# Tuning an antibody Fv against a DUF952 domain-containing protein

A loop tyrosine, touched by two heavy-chain loops of the starting antibody, marks this site on a DUF952 domain-containing protein from Alphaproteobacteria. Nearby lie a second tyrosine, a short helix carrying aspartates, and charged strand residues.

Target: MERAFVYKLLTEEEWQAAESVGHAASALDQADGYIHLSTRAQLAETARRHFSGRGRIRLLEFDSAVLAPLRWEPSRGGDIFPHLYGPLEIGKAQAGWWLEPDKDGAPGLPEDLQ

Starting Fv: VH: EVQLLESGGGLVQPGGSLRLSCAASGFSDEILFMAWVRQAPGKGLEWVSRIIIAMGESHYADSVKGRFTISRDNSKNTLYLQMNSLRAEDTAVYYCAGKVKHHSPDDGPGSSHDYVHWGQGTLVTVSS VL: DIQMTQSPSSLSASVGDRVTITCRASQSIEDLLAWYQQKPGKAPKLLIYKADVLATGVPSRFSGSGSGTEFSLTISGLQPDDFATYYCQQDYGYTSTFGQGTKVEIK

Here is the predicted structure of the unmutated complex.
Amino acid sequence: MERAFVYKLLTEEEWQAAESVGHAASALDQADGYIHLSTRAQLAETARRHFSGRGRIRLLEFDSAVLAPLRWEPSRGGDIFPHLYGPLEIGKAQAGWWLEPDKDGAPGLPEDLQ
Amino acid sequence: EVQLLESGGGLVQPGGSLRLSCAASGFSDEILFMAWVRQAPGKGLEWVSRIIIAMGESHYADSVKGRFTISRDNSKNTLYLQMNSLRAEDTAVYYCAGKVKHHSPDDGPGSSHDYVHWGQGTLVTVSS
Amino acid sequence: DIQMTQSPSSLSASVGDRVTITCRASQSIEDLLAWYQQKPGKAPKLLIYKADVLATGVPSRFSGSGSGTEFSLTISGLQPDDFATYYCQQDYGYTSTFGQGTKVEIK
């Protein structure tokens, strides 16, 4: 259950680029050479830390079983994150939201996340 | 030990073509991307092109777009740079670089590090 | 393309000195900046990536800082092995660019 779904956060600019080509990559993904994803448990901290002050944010939900090759690897802080070593096709997303900034500027997570 | 070895440099006339190769060996970890970087005599480093392995995407500096093509062999061990319509300003040492992700069990659970490996370069001289 | 401007273009220093090299981007590159060292006739060597992460095997006298558009590389306690040319590189988005380099010479 904890790893059944994985999530991608994108700035509005990154989302617009993804719509034009059918697959998504953030600037960090391009620099690292693989797609950074989050679990549900990791999502609030990732949104707060890396997406505060950037306006509305696109959130995509994926069934981890349809993404391959998906690897669970340490990040710089030692926590284990899902990394996709392939293109993240946005058509494989099973749900999507626009996240609006809360009063602290952090993207607010929707109530209907699994 | 990871090794990158460039070849295919030489003297060519303006308007001519060359194909550079970069043979990669000794990788025990995945190559994340590979790139070409050049350095004209007495000048600084100039990024030329990159291929991101996982995403299958290639990107080019404006100075070479439309003239140069980066590609790799299906065997995954060799990177190429096809250079067409060469100009005098393309004269440089061309380096191949590869970024890998390294995991070491001795560094404790969850550790990983990025490495960038470089070849020693191959000289391309574009002169009449 | 994003322009990277390094400062100074050269400097002279003595063993033991603390030196700082700066790099300015023409637009925000977040923390997606690397520092390289290059000695004559040799390929570049990665020192710092993601602005402040020390690459494996690089001495701790090297440190990086910055985000957005302003970045610096500091060498604390300069050693004879550190006399070289230093380059910043942005890796934001589809393309990459290097700064023009900073040559660190023996006084």
């Amino acid at each position: 259950m904890e790893r059944a779904f994985v999530y991608k956060l994108l700035t509005e600019e990154e989302w617009q680029a993804a719509e034009s080509v059918g697959h998504a990559a953030s600037a960090l993904d391009q620099a690292d050479g693989y797609i950074h994803l989050s679990t549900r448990a990791q999502l609030a901290e990732t949104a707060r830390r890396h997406f505060s002050g950037r306006g509305r944010i696109r959130l995509l939900e994926f069934d981890s079983a349809v993404l391959a090759p998906l690897r669970w690897e340490p990040s710089r802080g030692g926590d284990i994150f899902p990394h996709l070593y392939g293109p993240l096709e946005i058509g494989k997303a099973q749900a999507g939201w626009w996240l609006e900034p809360d009063k602290d500027g952090a993207p607010g997570l929707p109530e209907d996340l699994q | 030990e990871v090794q990158l070895l460039e070849s295919g440099g030489g003297l060519v006339q303006p308007g001519g073509s060359l194909r550079l190769s970069c043979a990669a060996s000794g990788f025990s970890d995945e190559i994340l991307f590979m790139a070409w970087v050049r350095q004209a005599p007495g000048k600084g480093l100039e990024w030329v092109s990159r291929i991101i392995i996982a995403m299958g995407e290639s990107h080019y500096a404006d100075s070479v777009k439309g003239r140069f093509t980066i590609s790799r062999d299906n065997s995954k061990n060799t990177l190429y740079l096809q250079m067409n319509s060469l100009r005098a300003e393309d004269t440089a040492v061309y380096y191949c670089a590869g970024k890998v992700k390294h995991h070491s069990p001795d560094d404790g659970p969850g550790s990983s590090h990025d490495y960038v490996h470089w070849g020693q370069g191959t000289l391309v001289t574009v002169s009449s | 393309d994003i322009q990277m401007t390094q400062s100074p273009s050269s400097l002279s220093a003595s063993v033991g000195d603390r030196v700082t090299i700066t790099c300015r981007a023409s637009q925000s590159i977040e923390d997606l900046l690397a520092w390289y060292q290059q000695k004559p006739g040799k390929a570049p060597k990665l020192l710092i990536y993601k602005a402040d992460v020390l690459a494996t095997g690089v001495p701790s006298r090297f440190s990086g800082s910055g985000s957005g558009t302003e970045f610096s590389l500091t060498i604390s306690g300069l050693q004879p092995d550190d006399f070289a040319t230093y380059y910043c590189q942005q890796d934001y988005g589809y393309t990459s660019t290097f700064g023009q380099g900073t040559k660190v010479e023996i006084k």

Numbering runs sequentially along each chain, not by an antibody scheme. All structures and binding outcomes here are computed, and none has experimental support. Each variant is built on and compared with the current lead, initially the starting Fv.

## Heavy-chain A54V + light-chain E30D

Heavy-chain A54 in CDR-H2 rests against that tyrosine, target Y85, and light-chain E30 in CDR-L1 forms a salt bridge with target R54. Relative to the current lead, predicted binding is about unchanged. Valine and aspartate keep the same partners, which probably explains the tolerance. Neither is carried forward.

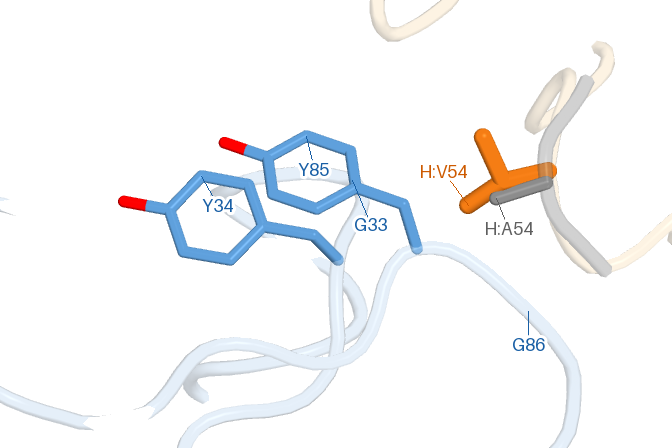
Heavy-chain A54V near target Y34 and Y85, with the old side chain gray, the new one orange and target residues blue. These views use one predicted model apiece and draw its polar contacts as dashes; the description keeps to bonds found in a majority of the models.

## Heavy-chain H103F

H103 in CDR-H3 touches target P74. The variant is predicted to bind more strongly and becomes the current lead. Phenylalanine spreads across target E73, P74 and H83. Its larger, nonpolar ring likely covers this surface better, outweighing the loss of the salt bridge from heavy-chain K101 to target E73.

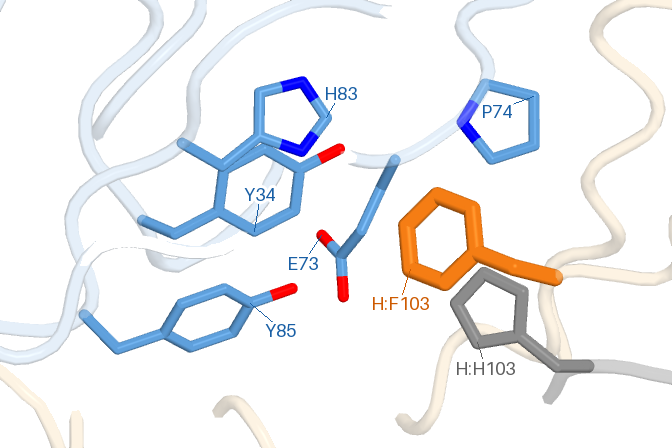
Heavy-chain H103F with target E73, P74 and H83.

## Heavy-chain E30V + light-chain L32E

Heavy-chain E30 in CDR-H1 pairs with target R71, while light-chain L32 in CDR-L1 lies along target helix residues A27, L28 and A31. Modelled binding is greatly diminished. Valine trades the salt bridge for contact with target Y85. The new glutamate loses target A27 and sits near target D32, which also loses its bridge to heavy-chain K99. Charge repulsion is a plausible cause, though the mutations are not separated.

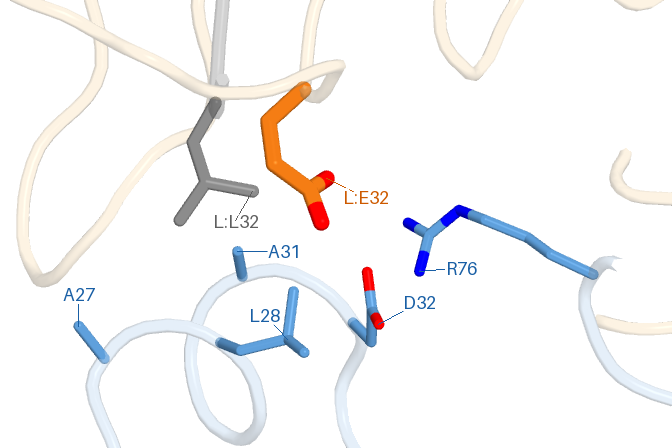
Light-chain L32E with target A27, L28, A31 and D32.

## Heavy-chain L32F + S111M + light-chain E30V

Heavy-chain L32 in CDR-H1 nestles against target Y34 and Y85, heavy-chain S111 in CDR-H3 grazes target P74 and S75, and light-chain E30 pairs with target R54. The binder is predicted to hold the target far less firmly. No reliable arrangement of the complex emerges, so contacts cannot show whether added bulk or the removed charge is responsible.

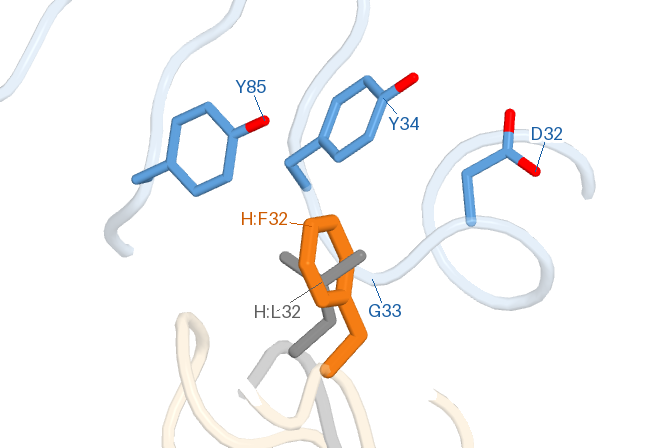
Heavy-chain L32F near target Y34 and Y85.

## Heavy-chain F103R + light-chain Y94Q

Heavy-chain F103 covers target E73, P74 and H83, and light-chain Y94 in CDR-L3 leans on target Q30. In the model, the binder appears to bind less tightly. Arginine bridges to target E73 but approaches the like-charged target R71, while glutamine makes a backbone hydrogen bond with target Q30. These polar contacts apparently fail to replace the aromatic packing.

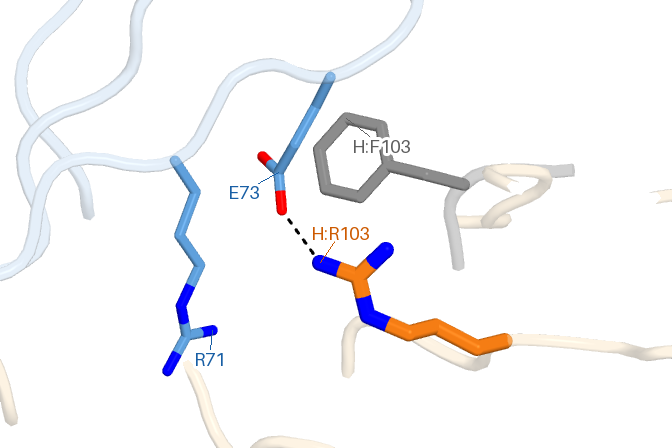
Heavy-chain F103R with target R71 and E73, the old binder laid onto the new pose.

## Heavy-chain M55Y + D114V + light-chain L32D

Heavy-chain M55 in CDR-H2 contacts target D29, Y34 and I35. Heavy-chain D114 in CDR-H3 sits near the like-charged target D32, and light-chain L32 lines the helix. Predicted binding deteriorates sharply, and the binder cannot be placed with confidence. Any relief from removing heavy-chain D114 may be swamped by the bulky tyrosine or the new acid facing the helix.

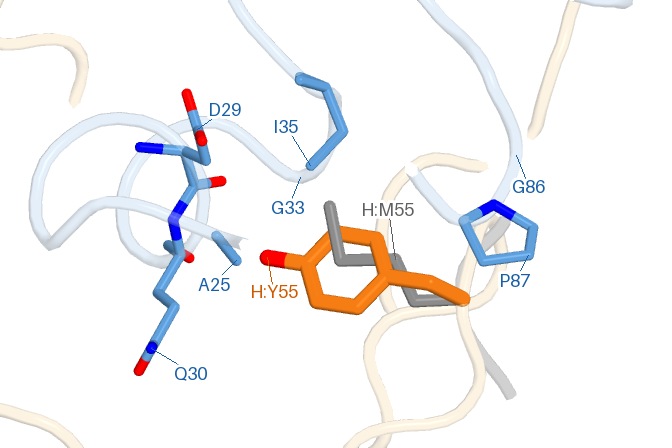
Heavy-chain M55Y near target D29, I35 and G86.

## Heavy-chain K101N

In the current lead, K101 in CDR-H3 lies against target Y34 and forms a salt bridge with target D32. The variant is expected to bind much less strongly. Asparagine hydrogen-bonds to target Y85 instead, and heavy-chain K99 also loses its bridge to target D32. This single mutation suggests that lysine's reach and positive charge both suit this aromatic, acidic surface.

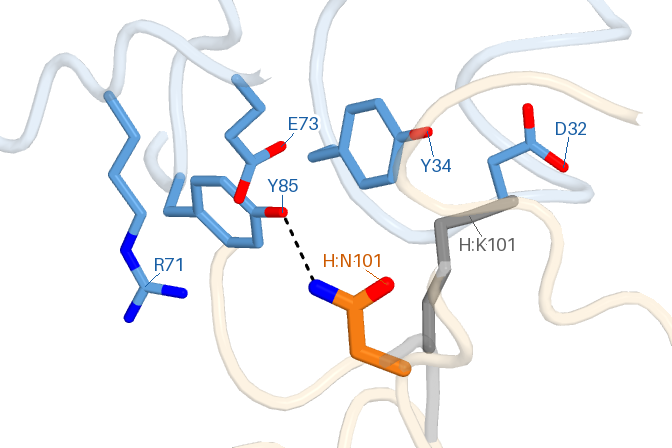
Heavy-chain K101N with target D32, Y34 and Y85.

## Heavy-chain L32I + D114E + light-chain D52P

Heavy-chain L32 contacts both target tyrosines, heavy-chain D114 lies near target D32, and light-chain D52 in CDR-L2 pairs with target R76. Computed binding is heavily diminished. Isoleucine only brushes target D32 and Y85, while glutamate and proline make no lasting contact. Lost tyrosine packing and lost salt bridges, including heavy-chain K99 to target D32, may all contribute.

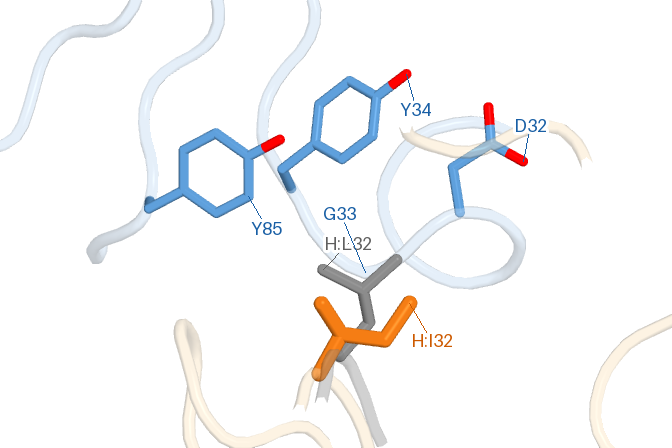
Heavy-chain L32I with target D32, Y34 and Y85.

## Heavy-chain M55T

M55 reaches target D29, Y34 and I35. With threonine, the binder is predicted to hold the target less firmly. The new residue touches target G86 and P87 instead, and light-chain D52 loses its bridge to target R76. A short, polar side chain probably cannot fill the space beside target I35.

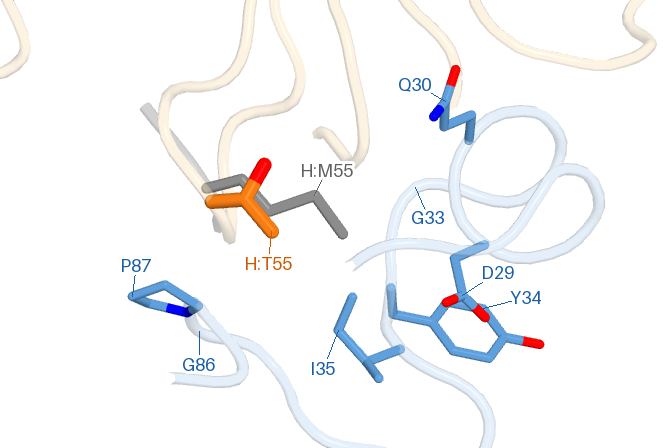
Heavy-chain M55T with target Y34, I35, G86 and P87.

## Heavy-chain L32S + R50Q

Heavy-chain L32 sits against target Y34 and Y85, while heavy-chain R50 in CDR-H2 skims target Q30. The modelled binder appears to bind far less tightly. Neither replacement keeps a stable contact, the pose shifts, and the salt bridges to target R71 from heavy-chain E30 and to target D32 from heavy-chain K99 break. Removing the leucine's larger contact seems the likelier cause.

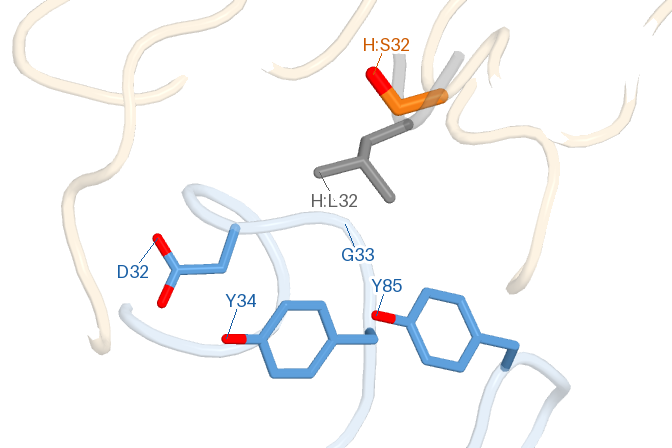
Heavy-chain L32S near target Y34 and Y85.

## Heavy-chain F103Q

F103 spans target E73, P74 and H83. Relative to the current lead, predicted binding deteriorates. Glutamine retains only target P74, and although heavy-chain K101 regains its bridge to target E73, heavy-chain L32 slips off target Y85. Together with the histidine and arginine results, this points to a preference for a nonpolar ring.

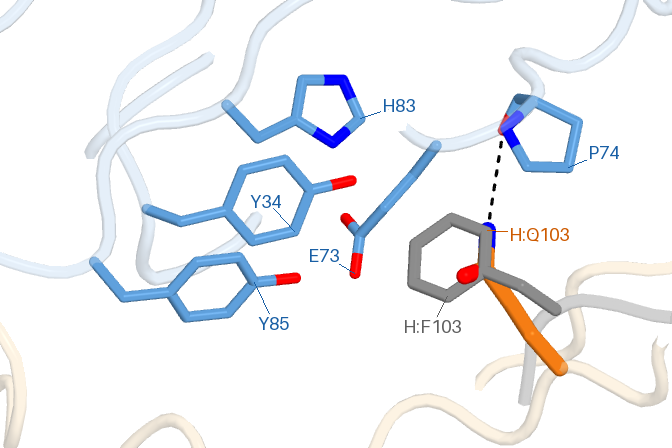
Heavy-chain F103Q with target E73, P74 and H83.

## Light-chain L32V

Light-chain L32 lies along target A27, L28 and A31. The variant is predicted to bind less strongly. Valine makes no persistent contact, and heavy-chain K99 loses its bridge to target D32. Being nonpolar is apparently not enough, as the side chain must also reach the helix.

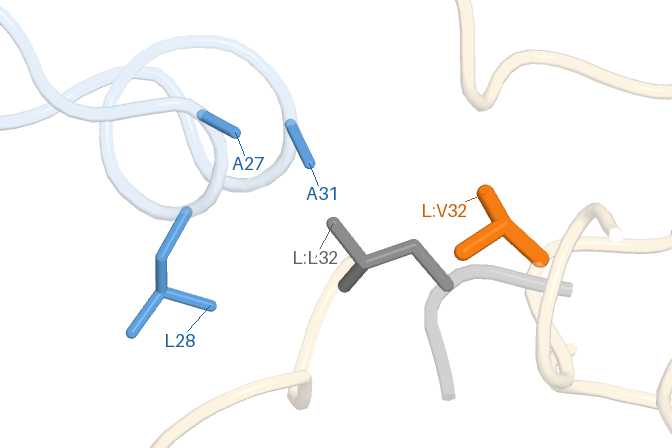
Light-chain L32V with target A27, L28 and A31.

## Heavy-chain L32W + F33M + light-chain L32I

Heavy-chain L32 meets the target tyrosines, its neighbour F33 lightly touches target Q30 and A31, and light-chain L32 meets the helix. Modelled binding is severely diminished. No dependable pose is found, leaving the cause open, though reshaping both leucines at once may spoil the fit.

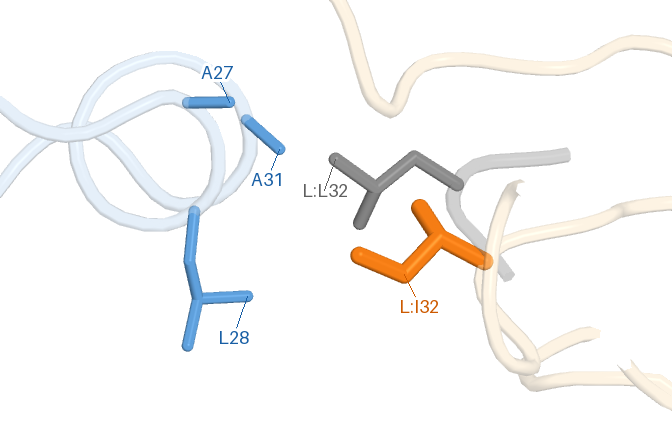
Light-chain L32I near target A27, L28 and A31.

## Heavy-chain E30S

Heavy-chain E30 forms a salt bridge with target R71. With serine, the binder is expected to hold the target about as firmly, and the current lead stays. Serine makes no lasting contact, so the bridge seems dispensable. In hindsight, this points toward light-chain L32E in the earlier pairing with heavy-chain E30V.

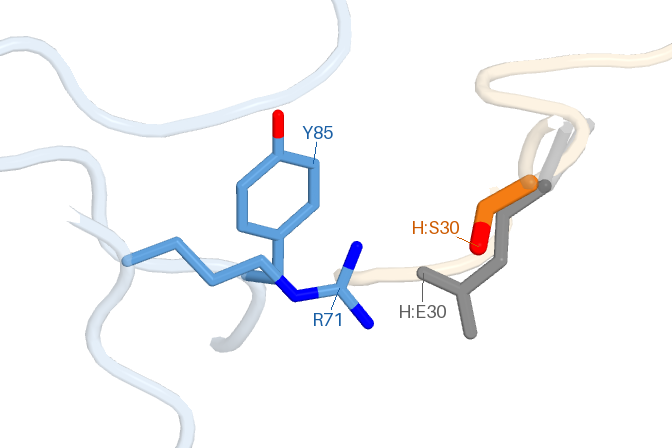
Heavy-chain E30S with target R71 and Y85.

## Heavy-chain A54Y + M55L

A54 touches target Y85, and M55 contacts target D29, Y34 and I35. In the model, the binder appears to bind more tightly, and this variant becomes the current lead. Tyrosine stays against target Y85, plausibly offering more surface than alanine or valine. Leucine keeps only target I35, the nonpolar contact that threonine lost. Neither mutation can be credited alone.

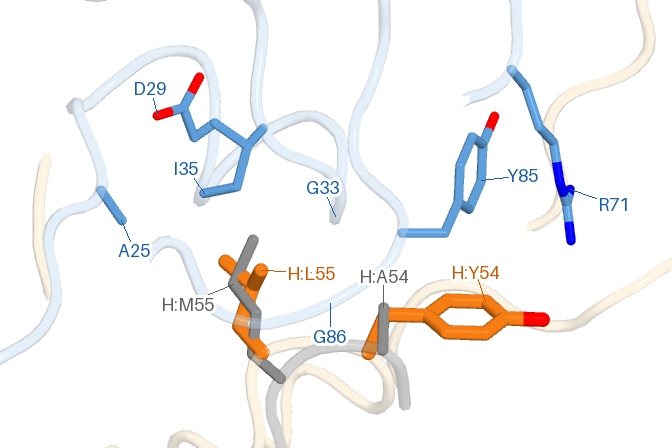
Heavy-chain A54Y + M55L with target D29, I35 and Y85.

## Heavy-chain L32I + light-chain V53T

Heavy-chain L32 still contacts target Y34 and Y85, while light-chain V53 in CDR-L2 grazes target R76. Against the current lead, predicted binding deteriorates steeply. Isoleucine touches target G33 instead of the tyrosines, threonine makes no stable contact, and heavy-chain K101 loses its bridge to target D32. Both isoleucine variants fare poorly, suggesting that branching close to the backbone fits badly here.

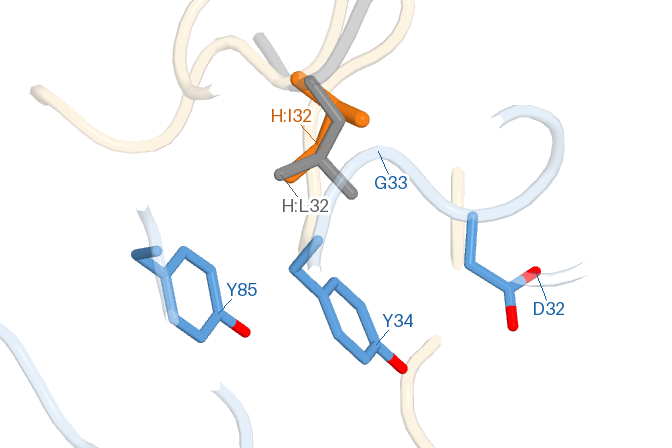
Heavy-chain L32I with target G33, Y34 and Y85.

## Heavy-chain F33I + I52L + light-chain Y94K

Heavy-chain F33 brushes target Q30 and A31, heavy-chain I52 in CDR-H2 contacts target Q30 and G33, and light-chain Y94 leans on target Q30. The variant is predicted to bind more strongly and becomes the current lead. The pose shifts: isoleucine settles against target G33, leucine keeps target Q30, and lysine only skims it. Heavy-chain L55 gains target G33 and G86. Heavy-chain K99 and K101 both give up their bridges to target D32, with K101 turning to target E73 as heavy-chain F103 leaves it. Closer packing around the glycines may explain the gain, but no mutation is isolated.

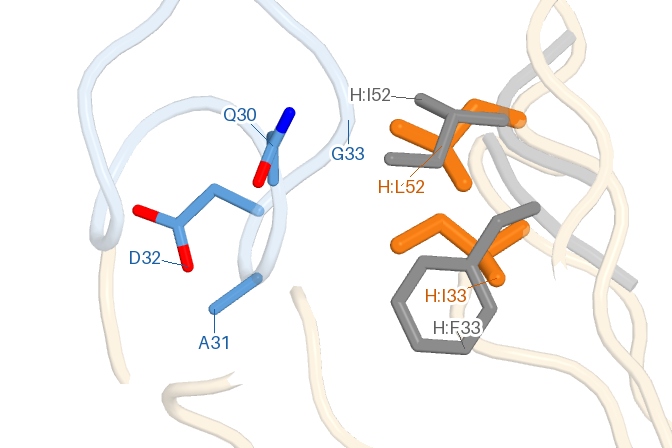
Heavy-chain F33I + I52L with target Q30, A31 and G33.

## The resulting design

The best design carries heavy-chain F33I + I52L + A54Y + M55L + H103F and light-chain Y94K. Its interface is modelled with confidence, and its predicted binding is far better than that of the starting Fv.

Final Fv: VH: EVQLLESGGGLVQPGGSLRLSCAASGFSDEILIMAWVRQAPGKGLEWVSRILIYLGESHYADSVKGRFTISRDNSKNTLYLQMNSLRAEDTAVYYCAGKVKHFSPDDGPGSSHDYVHWGQGTLVTVSS VL: DIQMTQSPSSLSASVGDRVTITCRASQSIEDLLAWYQQKPGKAPKLLIYKADVLATGVPSRFSGSGSGTEFSLTISGLQPDDFATYYCQQDYGKTSTFGQGTKVEIK

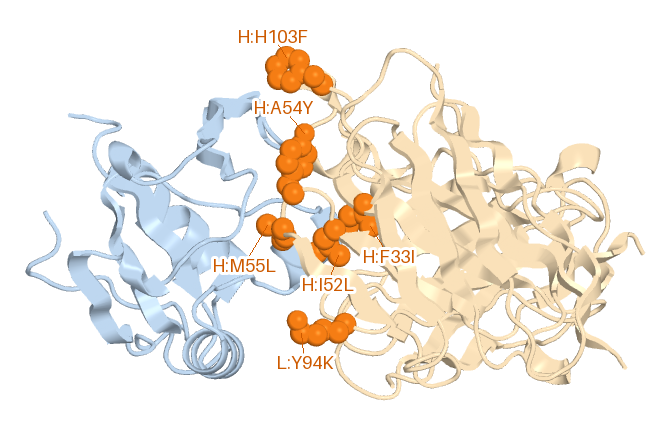
The final complex, with the target pale blue, the binder pale orange and side chains that differ from the start as orange spheres.

## What this target wants from a binder

The predictions favor well-fitted nonpolar contacts. Heavy-chain position 32 appears to want leucine against target Y34 and Y85: every replacement fares much worse, though always alongside other mutations. Light-chain position 32 also favors leucine, long enough to reach target A27, L28 and A31. Heavy-chain Y54 + L55 suit target Y85 and I35, and heavy-chain I33 + L52, introduced with light-chain K94, suit target G33 and Q30.

In CDR-H3, the predictions favor lysine at heavy-chain 101, beside target Y34 and within reach of target D32 or E73. They also favor phenylalanine at heavy-chain 103, although that evidence predates the final pose shift, after which the ring is no longer a main contact.

Individual salt bridges are a weaker guide. The one to target R71 seems optional, and the best design does without the heavy-chain bridges to target D32, which remains paired with light-chain K50. The predictions argue against acids at light-chain 32, short polar residues at heavy-chain 55 or 101, and reshaping either chain's L32.